# Side-chain changes in a minibinder for a Branchiibius DUF952 protein

The starting design is an 88-residue minibinder with three helices, and it has no reliably modelled position on its target, a DUF952 domain-containing protein from Branchiibius. All structures and changes in binding described here are computed predictions, and none has been checked by measurement.

Target sequence: MLIYKILRPAEWDQWQTESLFEGTPLDQQDGYVHCSTREQVPGTIDRFFAGETNLVIVTLDTDEFGDHVKWEDDFPHIYAALSLEDVVEASPYDEQTFSTP

Starting design: SALIRQIISLIIQIIRLKIQIVFLKQKLAEQEAEEEASGGKLTEKERRARKRDQRKLAVAKELIGEKIERIQQLIQLIRANPAAALSQ

Folding the sequences together gives this model.
């Protein structure tokens, strides 16, 4: 199943530089990587990224993480650090792309 | 216009996915050659890595199909109302 991490440009640049993603500061505080389903992405952006531009959507596959993916309050959480090999795709966020089923 | 920029972005994304597919096919071919050289034996780590790469290849192909469908939808929006679609 595909799930999505929403990153600011600097966060995506840092991941590419370091090759390892241990989470944003919020993820590290909570102890897991916050992700969204496709349907949840617009709502997450409206709540936590309102008015921000140049956001990057990192596509991930839950099958690669096994039991490290937990569904809590209907949101997918990854209890592991990520590598660039875990990335299916990184693409610019486009509101119209995610408004279509 | 916003719709035209979106189409261009989707085309670029498709190109990146096609490049990724070429890389994955080369990586899988190298893994197959190494398996043959080792008498057909893979470690569990190597087996998992091959399965991951095979799945990434399949998902990349699926994503390309979805993006092509999205481009087709955007083209139909432009054709249906070109003055409004191109004015942004």
């Amino acid at each position: 199943m595909l799930i999505y991490k929403i990153l600011r440009p600097a966060e995506w640049d840092q991941w590419q530089t370091e090759s390892l993603f241990e989470g944003t500061p919020l993820d590290q505080q909570d102890g897991y990587v916050h992700c969204s389903t496709r349907e949840q992405v617009p709502g997450t952006i409206d709540r936590f990224f309102a008015g921000e531009t140049n956001l990057v959507i990192v596509t991930l596959d839950t099958d690669e993480f096994g039991d490290h993916v937990k569904w809590e309050d209907d949101f997918p959480h990854i209890y592991a650090a990520l590598s660039l090999e875990d990335v299916v795709e990184a693409s610019p966020y486009d509101e119209q792309t995610f408004s279509t089923p | 216009s916003a719709l035209i920029r979106q189409i261009i972005s989707l085309i670029i994304q498709i190109i990146r996915l096609k490049i990724q597919i070429v890389f994955l096919k080369q990586k899988l071919a190298e893994q197959e050659a190494e398996e043959e050289a080792s008498g057909g034996k893979l470690t569990e780590k190597e087996r998992r890595a091959r399965k991951r790469d095979q799945r990434k290849l399949a998902v990349a192909k699926e994503l390309i199909g979805e993006k092509i469908e999205r481009i087709q939808q955007l083209i139909q929006l432009i054709r249906a109302n070109p003055a409004a679609a191109l004015s942004q």

Each mutant is made from the running best and compared with it. Mutated residues always belong to the binder.

## 1. Leu17→Phe, Arg70→Tyr

Aromatic rings replace Leu17 in helix 1 and Arg70 in helix 2, neither of which has an assignable partner in the starting design. The mutant ranks worse. Its placement is also uncertain, so no contact explains the decline.

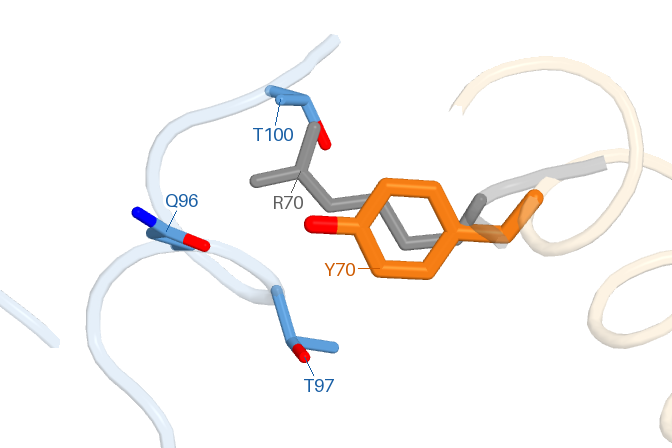
Arg70→Tyr with target Gln96, Thr97 and Thr100, showing the old side chain in gray, the new one in orange and target residues in blue. These views use one predicted model apiece and draw its polar contacts as dashes; the text follows the consensus of the predictions, so the two can differ.

## 2. Leu63→Ala, Lys67→Leu

These mutations shorten one side chain and remove a positive charge a turn away in helix 2, where the original contacts are unknown. The pair is computed to be unfavorable. The binder still lacks a dependable pose, leaving the cause open.

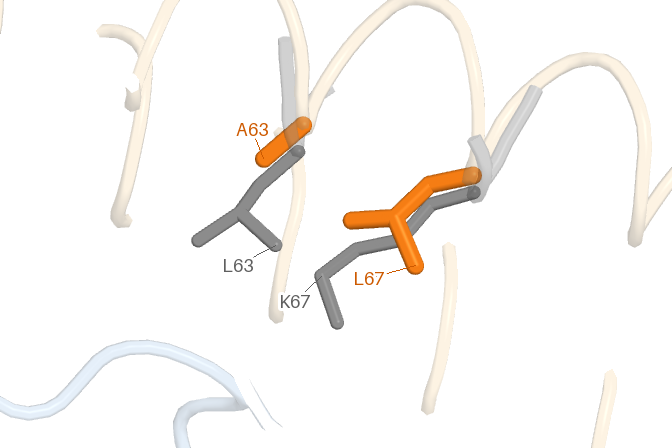
Leu63→Ala and Lys67→Leu, with the old binder laid onto the new pose and no target residue near enough to draw.

## 3. Leu17→Lys, Arg55→Asn, Lys67→Arg, Arg70→Leu

Helix 1 gains a positive charge, while helix 2 loses two and exchanges a lysine for arginine. None of the old residues has a known partner. This mutant is inferior to the starting design, which remains the running best. Again, no trustworthy interface is available to explain the result.

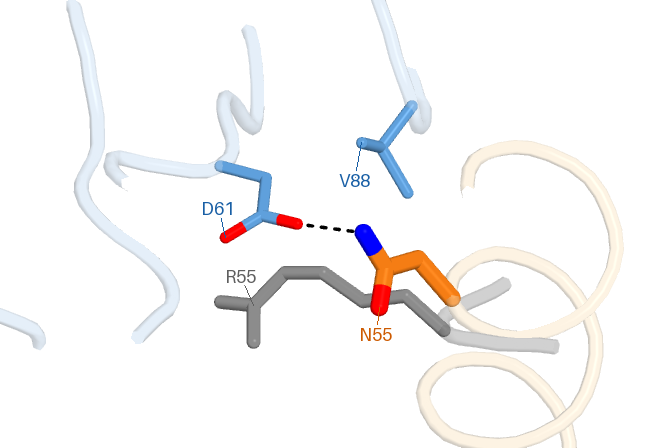
Arg55→Asn with target Asp61 and Val88, the old binder laid onto the new pose.

## 4. Val59→Ile, Arg70→Leu

Val59 grows by one carbon and Arg70 becomes nonpolar, both at helix 2 sites with no established contacts. The mutant ranks far better and becomes the running best.

A well-defined pose now appears. Ile59 packs against target strand residues Leu2, Asp61 and Val88, and Leu70 rests on target Thr97. Isoleucine plausibly fills a partly hydrophobic patch more fully than valine, while leucine can meet the threonine without burying a charge. Neither mutation is tested alone, so they share the credit.

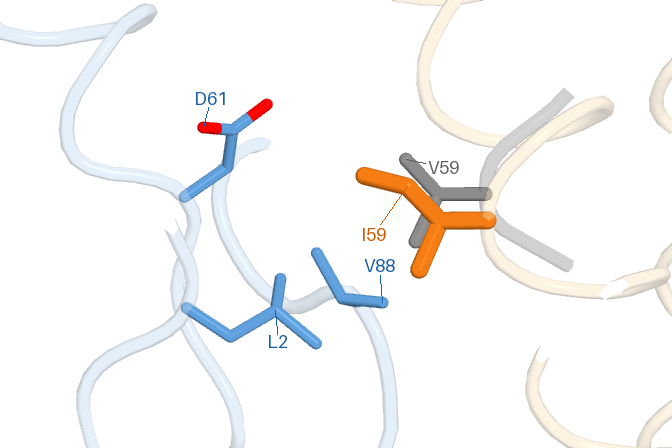
Val59→Ile with target Leu2, Asp61 and Val88.

## 5. Gln6→Asn, Gln20→Met, Lys56→Phe, Leu74→Lys

In helix 1, Gln6 packs against and hydrogen-bonds to target Asp94, and Gln20 bonds to the backbone of target Val88. In helix 2, Lys56 bonds to the backbone of target Glu85 and Val87, and Leu74 grazes target Gln96. Replacing all four is predicted to weaken binding greatly.

The shorter Asn6 hardly reaches Asp94. Met20 packs on Val88 and Phe56 on target Glu64, Asp86 and Val88, but neither side chain can donate a hydrogen bond. Lys74 gains a salt bridge to Asp94 and a hydrogen bond to Gln96. These gains apparently fail to offset the lost bonds.

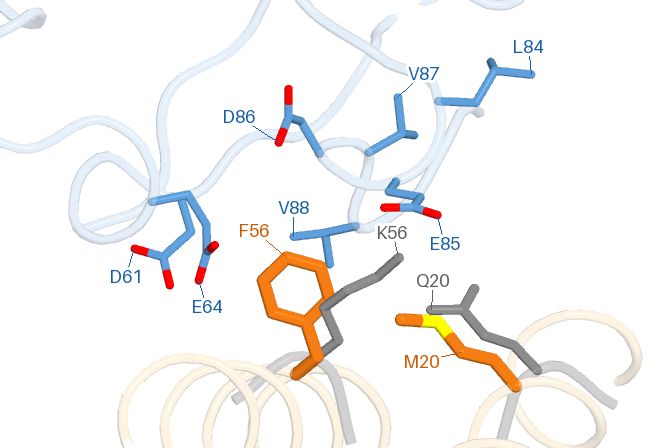
Lys56→Phe and Gln20→Met with target Asp61, Glu64 and Leu84 through Val88.

## 6. Ala2→Arg, Arg16→Gln, Lys45→Glu, Ala84→Leu

Ala2 and Arg16 lie in helix 1, Lys45 in helix 2 and Ala84 in helix 3, and none touches the target consistently. The combination is computed to be favorable, and all four mutations are carried forward.

Arg2 just reaches target Gln96, while the others stay clear of the interface. So small a contact does not explain the gain, which may arise within the binder itself.

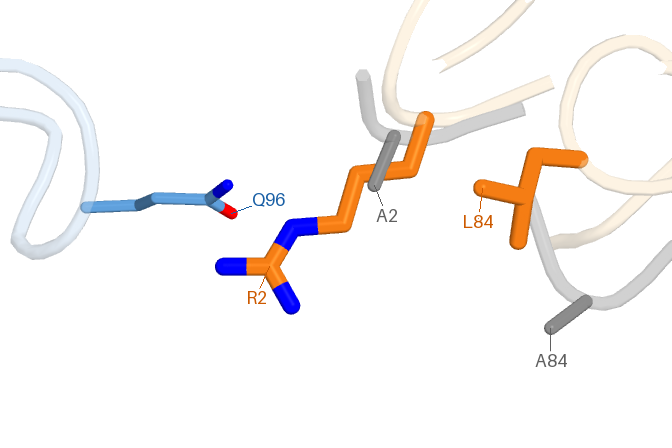
Ala2→Arg and Ala84→Leu with target Gln96.

## 7. Arg50→Phe, Leu77→Ala

Both residues sit in helix 2 without a lasting target contact. The mutant ranks about level with the running best and is not kept. Phe50 and Ala77 also find no steady partner, which probably explains why such different chemistry matters so little.

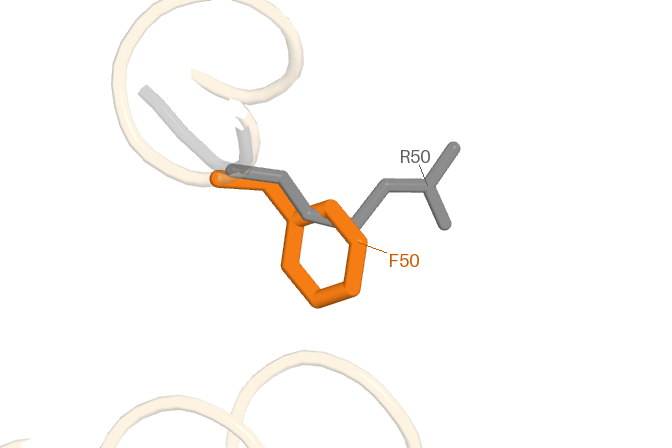
Arg50→Phe, with no target residue close enough to draw.

## 8. Gln6→Glu, Leu17→Val, Lys27→Arg, Gln73→Leu

Along helix 1, Gln6 hydrogen-bonds to target Asp94, Leu17 packs on target Glu89, and Lys27 forms a salt bridge with target Glu85. Gln73 in helix 2 brushes target Thr100 and Pro101. Together the mutations are predicted to destabilize the complex severely.

The binder can no longer be placed reliably. Glu6 would put a negative charge beside Asp94, and Val17 has less reach than leucine. Either could contribute, but their effects cannot be separated from the other changes.

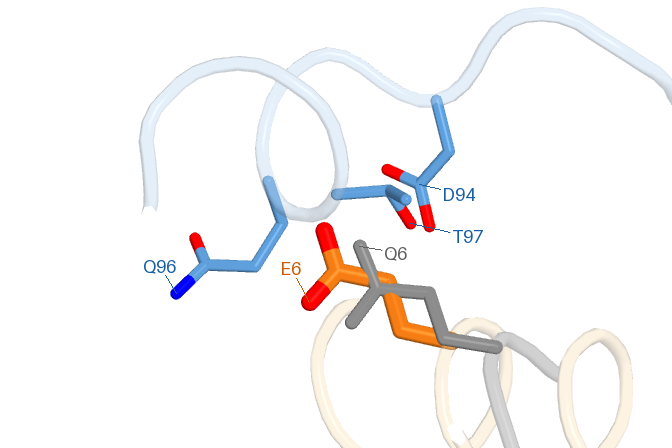
Gln6→Glu with target Asp94, Gln96 and Thr97.

## 9. Lys56→Arg, Glu66→Gln

In helix 2, Lys56 hydrogen-bonds to the backbone of target Glu85 and Val87, while Glu66 has a marginal contact with target Arg38. The mutant is inferior to the running best.

Arg56 keeps the Glu85 bond and packs on target Val88 but loses the Val87 bond, and Gln66 has no regular partner. Lysine's compact ammonium group may fit between the backbone carbonyls better than a broad guanidinium group or the ring in mutant 5. Losing the negative charge near Arg38 could also matter.

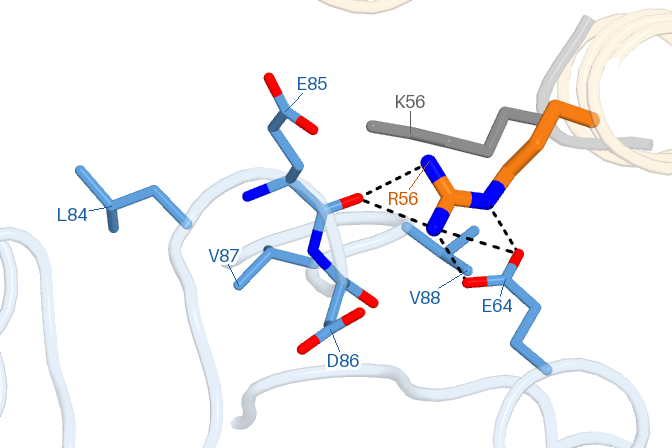
Lys56→Arg with target Glu64 and Leu84 through Val88.

## 10. Gln6→Gly, Ile59→Thr

Gln6 in helix 1 bonds to and packs against target Asp94, and Ile59 in helix 2 covers target Leu2, Asp61 and Val88. Weaker binding is predicted for this pair.

Gly6 only skims Asp94 and target Thr97, while Thr59 retains Leu2 and Val88 but loses Asp61. Elsewhere, binder Leu3 and Leu10 gain packing on target Gln96 and Thr97, respectively. However, binder Gln13 leaves target Pro92, and binder Arg55 loses its salt bridge to Asp61. The smaller side chains seem to let the binder shift into a poorer fit.

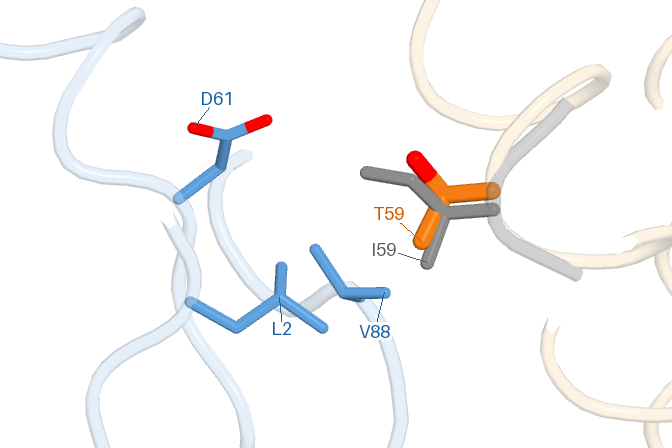
Ile59→Thr with target Leu2, Asp61 and Val88.

## 11. Ser9→Asn, Leu17→Met

Both sites are in helix 1, where Ser9 lightly touches target Pro92 and Leu17 packs on target Glu89. The mutant ranks worse.

Asn9 makes no steady contact, and Met17 only grazes Glu89. Binder Gln13 also loses its packing on Pro92, as does binder Leu63 on Glu89. Leucine's branched shape may help seat the helices on this strand, although Asn9 could also cause the loosening.

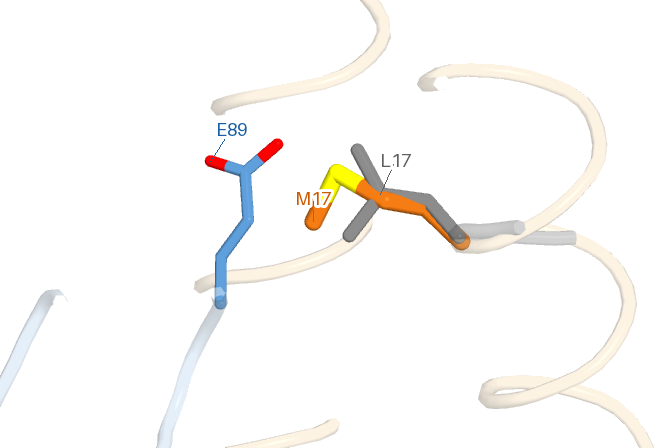
Leu17→Met with target Glu89.

## 12. Arg2→Glu, Leu70→Phe

Arg2 in helix 1 brushes target Gln96, and Leu70 in helix 2 packs on target Thr100 in the running best. Changing both is computed to be unfavorable.

Glu2 has no consistent contact, and Phe70 packs on target Thr97 instead. A negative charge may be unwelcome near this acidic target, or the rigid ring may fit less well than leucine. The contacts do not settle which.

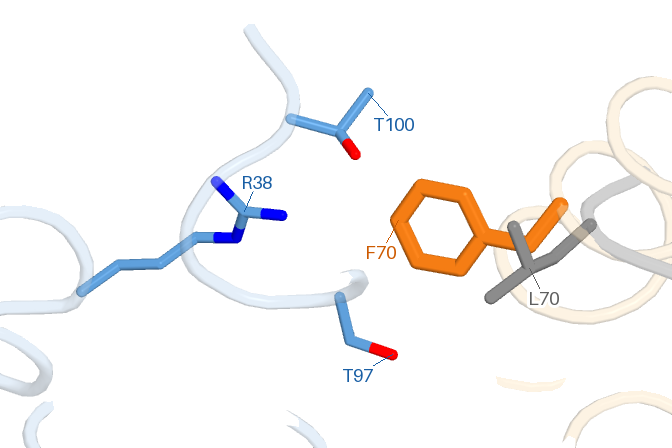
Leu70→Phe with target Arg38, Thr97 and Thr100.

## 13. Arg2→Gln, Arg55→Lys, Leu63→His, Leu74→Tyr

Arg2 in helix 1 touches target Gln96 lightly. In helix 2, Arg55 forms salt bridges with target Asp61 and Glu64 and packs on Asp63, Leu63 packs on target Glu89, and Leu74 skims target Gln96 and Thr97. The mutant ranks far worse.

Lys55 pairs with Asp61 and Asp63 but gives up Glu64, and His63 trades packing for a hydrogen bond to Glu89. Gln2 loses its contact, while Tyr74 only brushes target Asp94 and Gln96. Binder Ile59, though unchanged, no longer packs on target Leu2 or Asp61. The new polar contacts thus appear to be a poor exchange for close packing along helix 2.

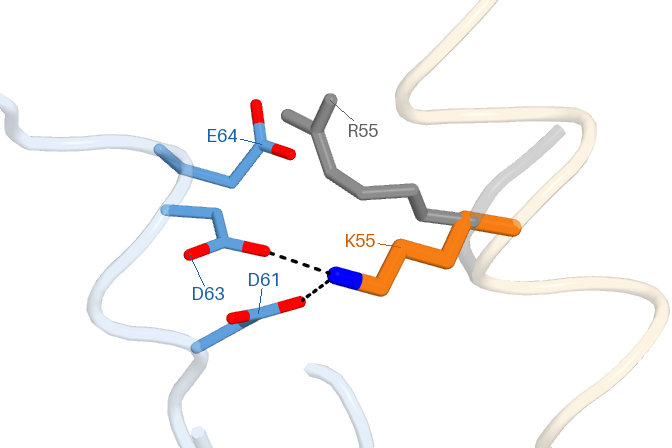
Arg55→Lys with target Asp61, Asp63 and Glu64.

## 14. Leu63→Ala, Lys67→Arg

These helix 2 residues share target Glu89, with Leu63 packing against it and Lys67 forming a salt bridge. A large loss of binding strength is predicted for the mutant.

No dependable pose remains. Arginine preserves the charge, so the missing leucine bulk is a plausible cause, though arginine's different shape may contribute. Each mutation also occurred in an unfavorable mutant of the starting design.

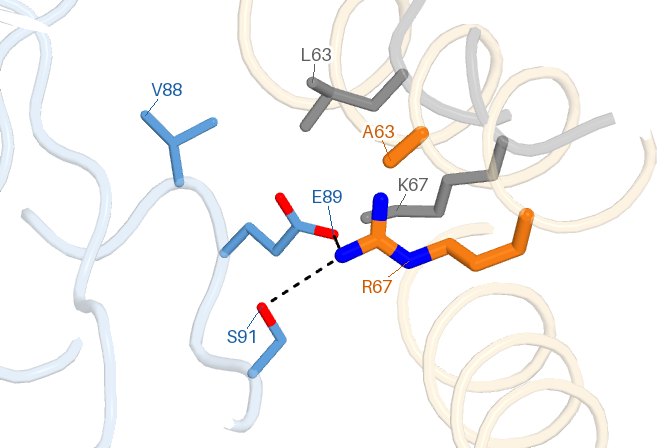
Leu63→Ala and Lys67→Arg with target Val88, Glu89 and Ser91.

## 15. Gln13→Ala, Arg55→Met

Gln13 in helix 1 packs on target Ser91 and Pro92, and Arg55 in helix 2 engages the acidic cluster of target Asp61, Asp63 and Glu64. This mutant is far inferior to the running best.

Its position on the target becomes uncertain. Alanine probably cannot reach Gln13's partners, and methionine cannot form salt bridges, so each helix likely loses an anchor.

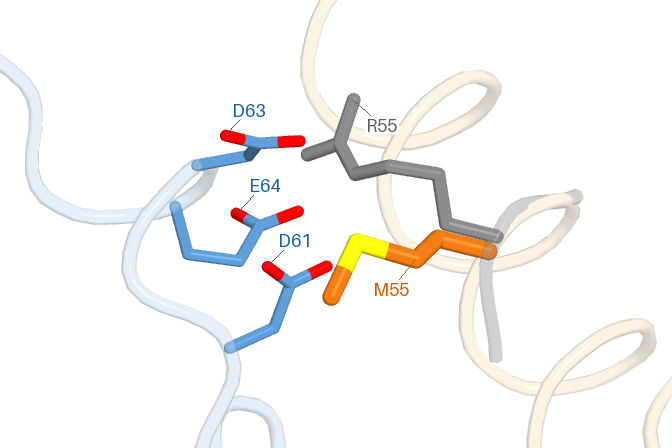
Arg55→Met with target Asp61, Asp63 and Glu64, the mutant laid onto the earlier design's pose.

## 16. Lys27→Glu, Arg52→Met

Lys27 in helix 1 and Arg52 in helix 2 both form salt bridges with target Glu85, and Arg52 also packs on Glu85 and target Glu64. The mutations are predicted to destabilize the complex sharply.

The model again yields no reliable placement. Reversing one charge and removing the other probably turns attraction to Glu85 into repulsion, especially with binder Asp53 nearby.

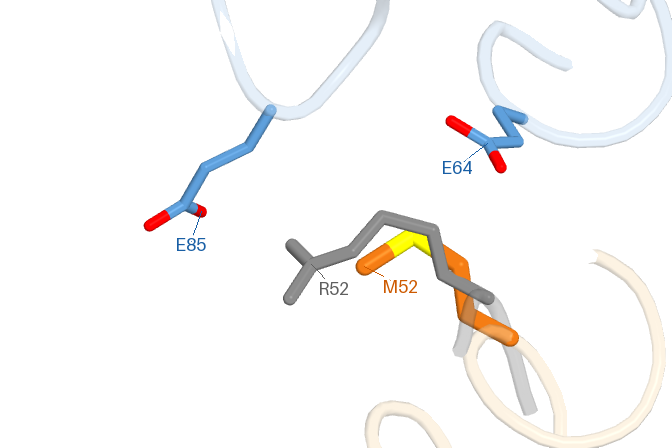
Arg52→Met with target Glu64 and Glu85.

## 17. Leu3→Thr, Ile11→Thr

Two hydrophobic helix 1 residues with no persistent target contact become threonine. The mutant ranks better and becomes the running best.

Neither threonine touches the target steadily, so their contacts do not account for the improvement. Less exposed hydrophobic surface or a subtle adjustment of the helix is possible.

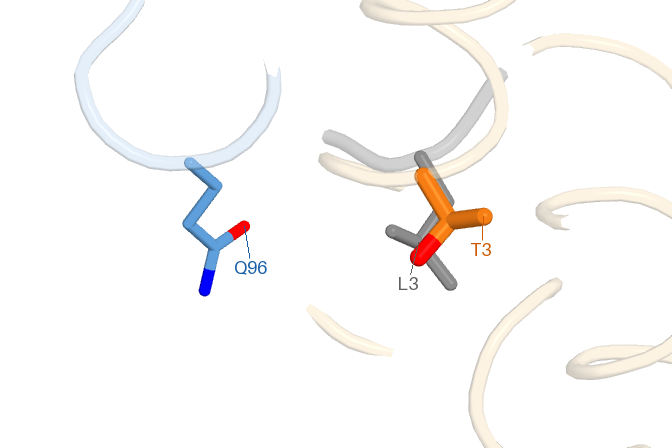
Leu3→Thr with target Gln96.

## The best design

Mutant 17 is the overall best, ranking far above the starting design with a confidently predicted interface. It carries Val59→Ile and Arg70→Leu from mutant 4; Ala2→Arg, Arg16→Gln, Lys45→Glu and Ala84→Leu from mutant 6; and Leu3→Thr and Ile11→Thr.

Final sequence: SRTIRQIISLTIQIIQLKIQIVFLKQKLAEQEAEEEASGGKLTEEERRARKRDQRKLAIAKELIGEKIELIQQLIQLIRANPALALSQ

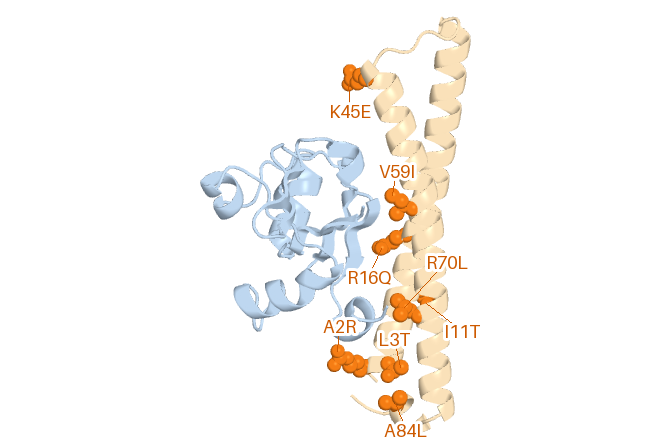
The whole final complex, with the target in pale blue, the binder in pale orange and side chains that differ from the start as orange spheres.

## What the predictions favor on this target

The predictions favor two helices presenting close-fitting aliphatic side chains among positive charges and hydrogen-bond donors. Because mutations were made in groups, preferences at single positions are inferences.

For packing, the model favors binder Ile59 on target Leu2, Asp61 and Val88, binder Leu17 and Leu63 against target Glu89, and binder Leu70 near target Thr97 and Thr100. Binder Gln13 supplies the reach to target Ser91 and Pro92.

The target's acidic residues call for positive partners: binder Arg55 for Asp61 and Glu64, binder Lys27 and Arg52 for Glu85, and binder Lys67 for Glu89. The exposed backbone of target Glu85, Val87 and Val88 suits the donors on binder Lys56 and Gln20. Binder Gln6 hydrogen-bonds to target Asp94 and, in the final design, joins binder Arg2 in bonding to target Gln96.

The predictions argue against shrinking the packing residues, replacing donors with hydrophobic groups, or adding negative charge near target Glu85 or Asp94. Lysine and arginine should not be assumed interchangeable, since every mutant containing such a swap ranks lower. Changes away from the interface can help, but they offer no clear rule.